Scientist: The binder covers two patches of a MerR family transcriptional regulator from Priestia megaterium: a largely hydrophobic helical face and a polar cluster of helices and loops.

The target is: MSEVKLGQEPAYWTGEVAKKLEISDSTLRKWCIQLEASGYKFIKGENDSRAFTDHDLKALQLFKQLVKVQRKTKETACLEVVERYSIRTGAPPMQPAQMAVQAHEFKDKIDDMAQSLEEIKKQLNEQMEFNKKL

The starting 77-residue minibinder is: SRRKQRRLMRKFINVYLDYVEKQYGDDDDEELIKAFRKALKKDDYKKLIKVADEIEKVMKVDLSEIKEVAELLLRQQ

Colleague: Every structure and binding effect here is computed, not measured.

Scientist: Binder mutations K11Y and D27T: good idea or bad?

Colleague: Bad; predicted binding drops. D27 hydrogen-bonds to target S24, S26 and T27 and forms a salt bridge with K30, which neutral threonine cannot keep. K11 rests on target M113. The variant has no reliable placement, so the cause is uncertain.

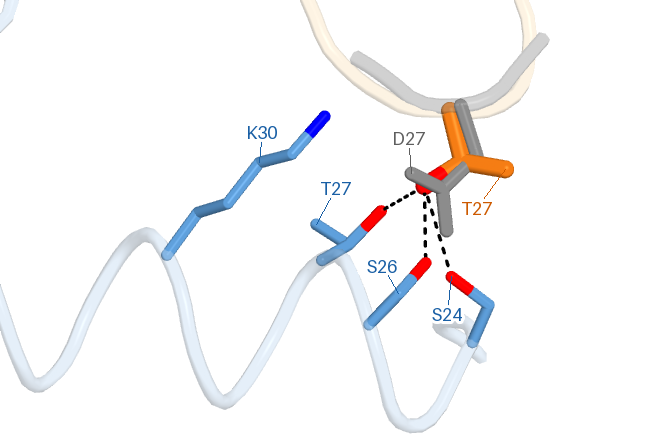
D27T beside target S24, S26, T27 and K30, with the old side chain gray, the new orange and the target's residues blue. These views use one predicted model apiece and draw its polar contacts as dashes; the description keeps to bonds found in a majority of the models.

Scientist: Would I regret ordering Q5N with E68L?

Colleague: Not really; predicted binding is about unchanged. The shorter N5 loses a hydrogen bond to target Q123, and L68 touches target K121 without the salt bridge. Both links seem dispensable. We keep the starting design.

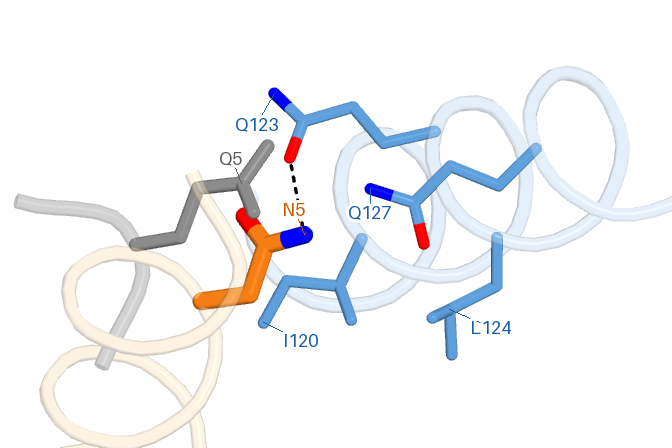
Q5N near target I120 and Q123.

Scientist: How would you categorise F12Y with Q23K?

Colleague: Affinity-reducing, as modelled. F12 lies against target M113, A114 and L117, where a hydroxyl may be unwelcome. Q23 hydrogen-bonds to the backbone of target K74 and E75. With the variant's position unclear, either mutation could be responsible.

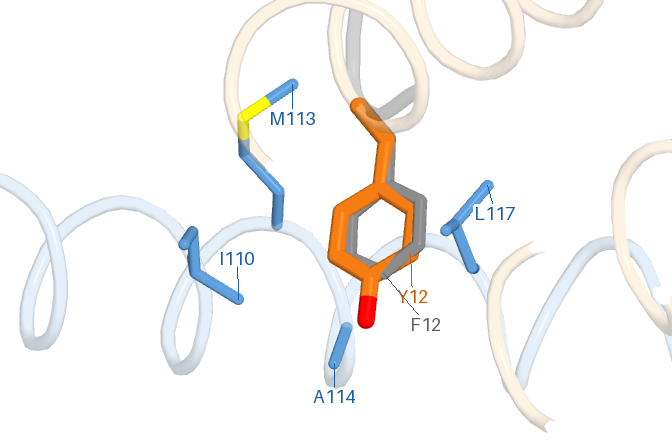
F12Y near target M113, A114 and L117.

Scientist: Is K22Y with K60D a good idea?

Colleague: Neither good nor bad; predicted binding holds steady. K22 only grazes the target, whereas Y22 reaches its M99, Q102 and F106. D60 removes a like charge beside target R71. These contacts don't explain the lack of gain, and neither mutation is kept.

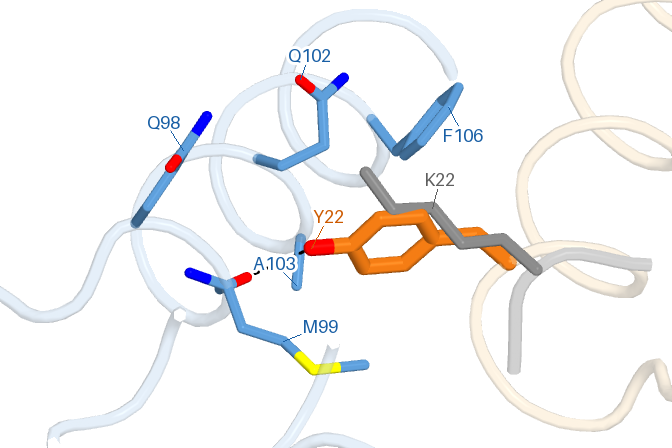
K22Y near target M99, Q102 and F106.

Scientist: Would I regret K22E with Q23K?

Colleague: Probably; computed binding gets worse, with no dependable bound structure. K22 has little contact to lose, so I suspect the loss of Q23's amide, though this step doesn't separate them.

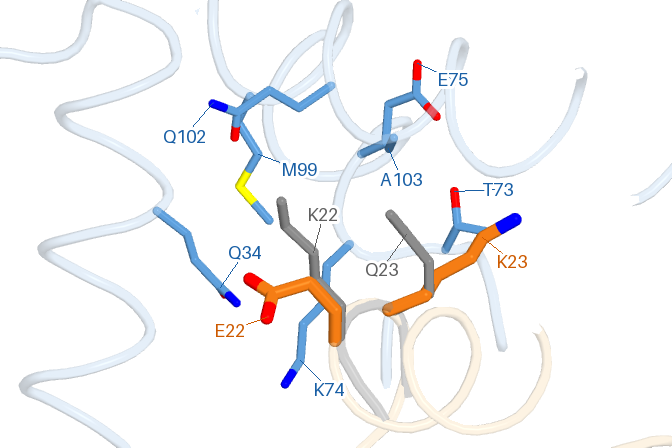
Q23K and K22E near target T73, K74, E75 and Q102.

Scientist: Categorise Y16L with Y24G.

Colleague: Strongly affinity-reducing, by prediction. Y16 just brushes target I110, and Y24 leans on target T73. The new contacts are uncertain, but glycine removes a ring and may loosen the end of the binder's first helix.

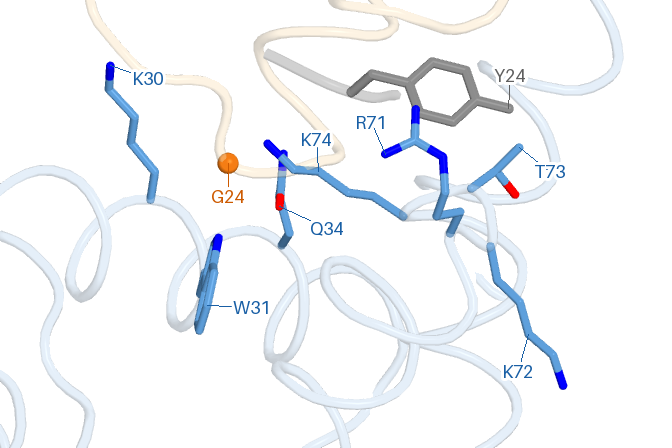
Y24G near target R71, K72, T73 and K74.

Scientist: L8Y with F12W: good idea or bad?

Colleague: Good; predicted affinity rises. Y8 keeps leucine's contacts with target M113 and S116, adds L117 and I120, and hydrogen-bonds to M113's backbone. W12 retains target M113 and L117 but loses A114. Larger aromatics plausibly cover this face better, and binder E65 also gains a salt bridge with target K121. Both mutations carry forward in the best design so far.

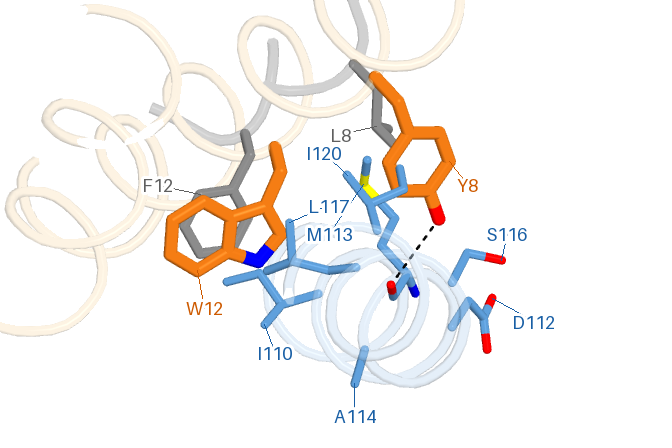
L8Y and F12W near target M113, S116, L117 and I120.

Scientist: Is V15L with Q23V an order I'd regret?

Colleague: Probably; predicted binding gets far worse, and the binder can't be placed reliably. V15 touches target K109, where leucine may fit differently, and valine at 23 cannot make glutamine's side-chain hydrogen bonds.

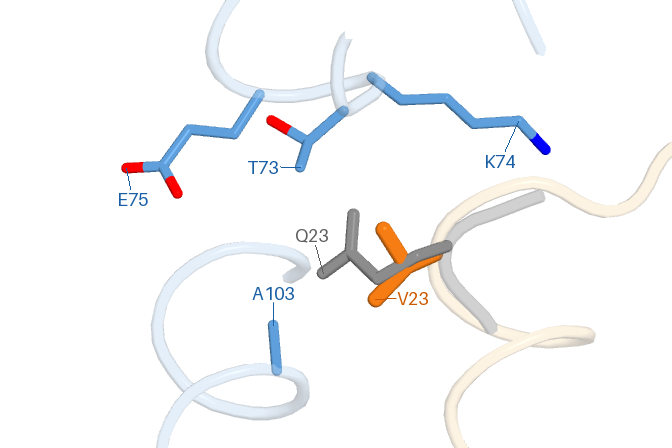
Q23V near target T73, K74 and E75.

Scientist: Which category fits K22L with D27S?

Colleague: Affinity-enhancing, as computed. In the best design so far, K22 touches target F106; leucine adds M99, Q102 and A103, a mostly nonpolar patch that probably suits it. S27 gives up the salt bridge with target K30 but bonds to the backbone of target S26 and T27. Binder G25 and D26 gain hydrogen bonds to target K30 and W31, respectively. Both mutations stay and share the credit.

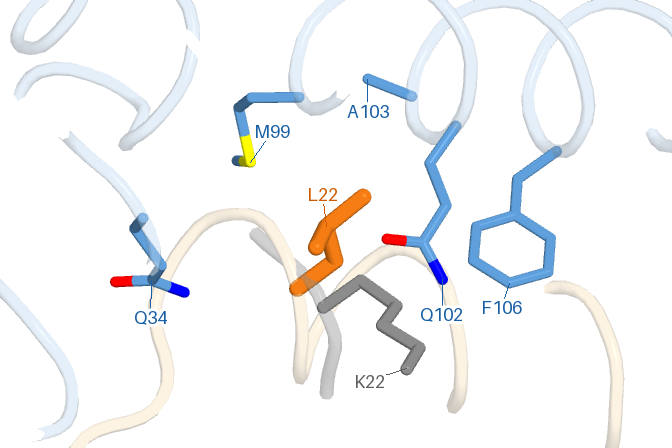
K22L near target M99, Q102, A103 and F106.

Scientist: Good or bad: L22I with Y24N?

Colleague: Bad; predicted binding drops sharply. The binder shifts, I22 loses target M99, and N24 has no lasting contact to replace tyrosine's with target T73. Binder Q23 also loses its bonds to target K74, suggesting that its neighbours help position it.

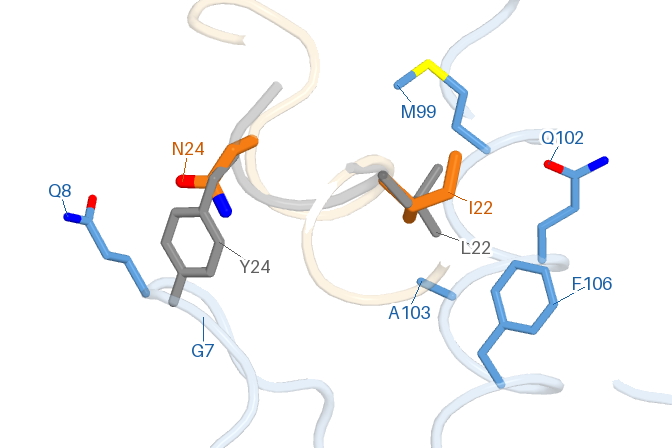
L22I and Y24N, with target M99, Q102, A103 and F106.

Scientist: Would I regret L22K with Q23Y?

Colleague: Probably; expected binding is much worse. Lysine returns a charge to leucine's nonpolar patch, and tyrosine replaces the amide that bonds to target E75. Either could hurt, but there is no trustworthy bound structure to inspect.

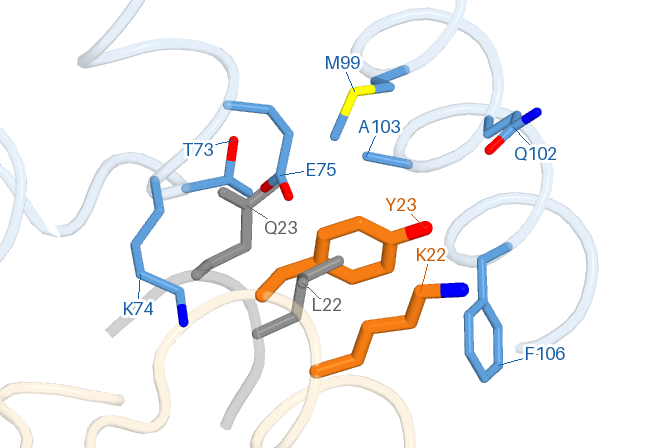
Q23Y and L22K near target K74, E75, M99 and F106.

Scientist: Categorise Q5D with E68D.

Colleague: Affinity-neutral, by prediction. D5 still touches target I120 but loses the bond to Q123, while the shorter D68 lets go of target K121. Again these polar links appear to matter little. The best design so far stands.

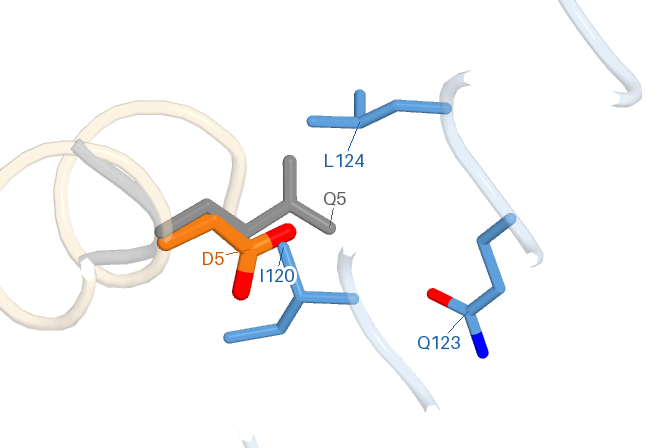
Q5D near target I120, Q123 and L124.

Scientist: V15I with D28E: good idea or bad?

Colleague: Good; predicted affinity rises greatly. D28 scarcely reaches target S24 and T27, while glutamate, one carbon longer, hydrogen-bonds to both. I15 touches target K109 and I110 just as valine does. The new bonds are a plausible reason, though isoleucine's extra bulk may contribute. Both carry forward.

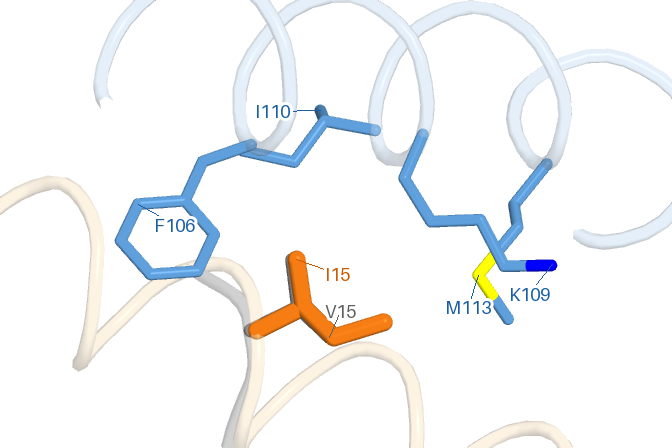
V15I near target K109 and I110.

Scientist: Would I regret ordering K11A with E65L?

Colleague: Probably; modelled binding gets far worse. Alanine loses most of K11's contact with target M113. L65 escapes the like charge of target E118 but forfeits the K121 salt bridge and finds no stable partner. Those losses seem to outweigh new contacts from binder Y8 and W12.

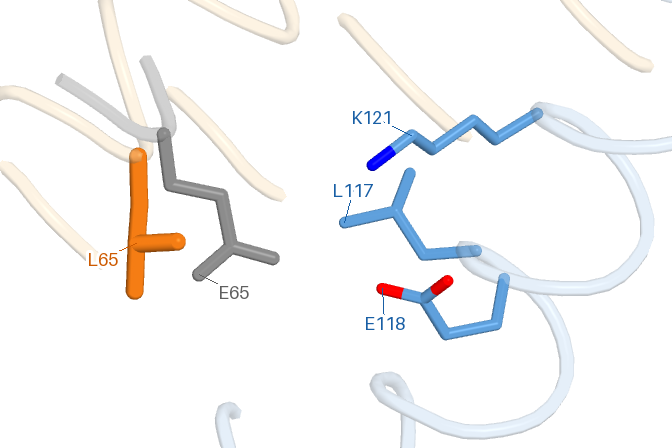
E65L near target L117, E118 and K121.

Scientist: How would you class R2F with E28Q?

Colleague: As strongly affinity-reducing in the prediction. F2 settles against target L124 and Q127, where arginine makes little contact. Q28 keeps the bond to target T27 but loses S24. That hints that the carboxylate matters, although R2F could also be costly.

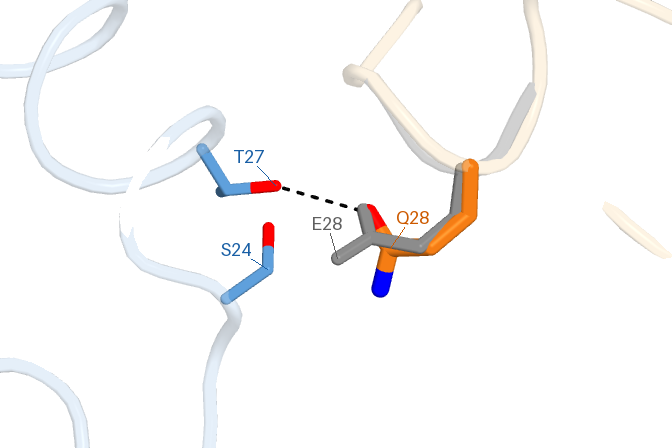
E28Q near target S24 and T27.

Scientist: Q23K with S27E: good or bad?

Colleague: Bad; predicted binding falls steeply, leaving no convincing placement. Lysine may disrupt Q23's bonds to target K74 and E75, and glutamate may be too long where serine meets the backbone of target S26.

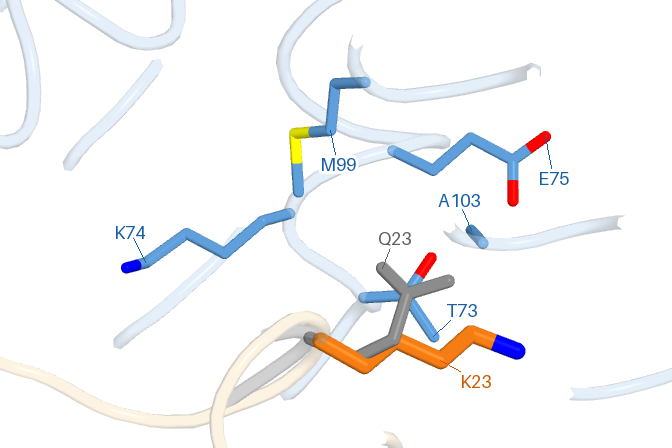
Q23K near target T73, K74 and E75.

Scientist: Would I regret D18M with K60Q?

Colleague: Probably; computed binding worsens. M18 still touches target F106 and Q60 still touches target R71, so the contacts don't explain this step.

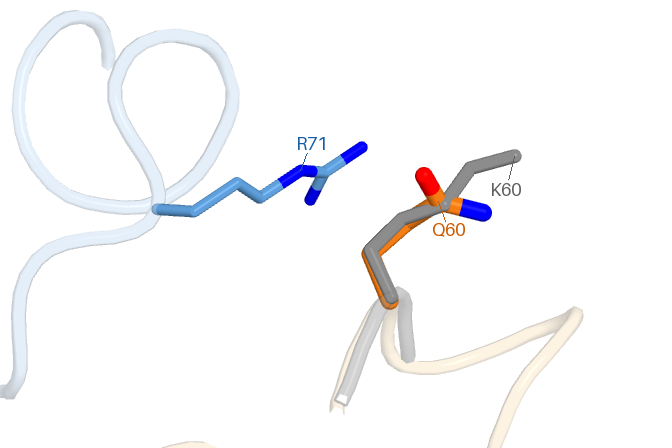
K60Q near target R71.

Scientist: Which design is best overall?

Colleague: The one carrying L8Y, F12W, V15I, K22L, D27S and D28E, predicted to bind far better than the start, with a confidently modelled interface.

Its sequence is: SRRKQRRYMRKWINIYLDYVELQYGDSEDEELIKAFRKALKKDDYKKLIKVADEIEKVMKVDLSEIKEVAELLLRQQ

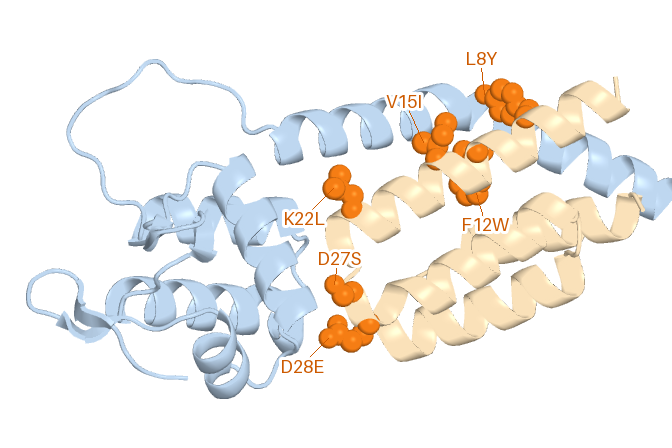
The final complex, with the target pale blue, the binder pale orange and side chains that differ from the start as orange spheres.

Scientist: So what does this target want from a binder?

Colleague: Along the target's helical face, from M99 to I120, the predictions favor large aromatics at binder positions 8 and 12, isoleucine at 15 and leucine at 22. At the polar patch they favor binder Q23 and Y24 against target T73 to E75, a small serine at 27, and a glutamate at 28 long enough to reach target S24 and T27.

They also favor keeping binder K11 and E65, while positions 5 and 68 tolerate the replacements tried. They disfavor replacing Q23, shrinking Y24 or neutralising E28. Every step pairs two mutations, so each single-position preference remains an inference.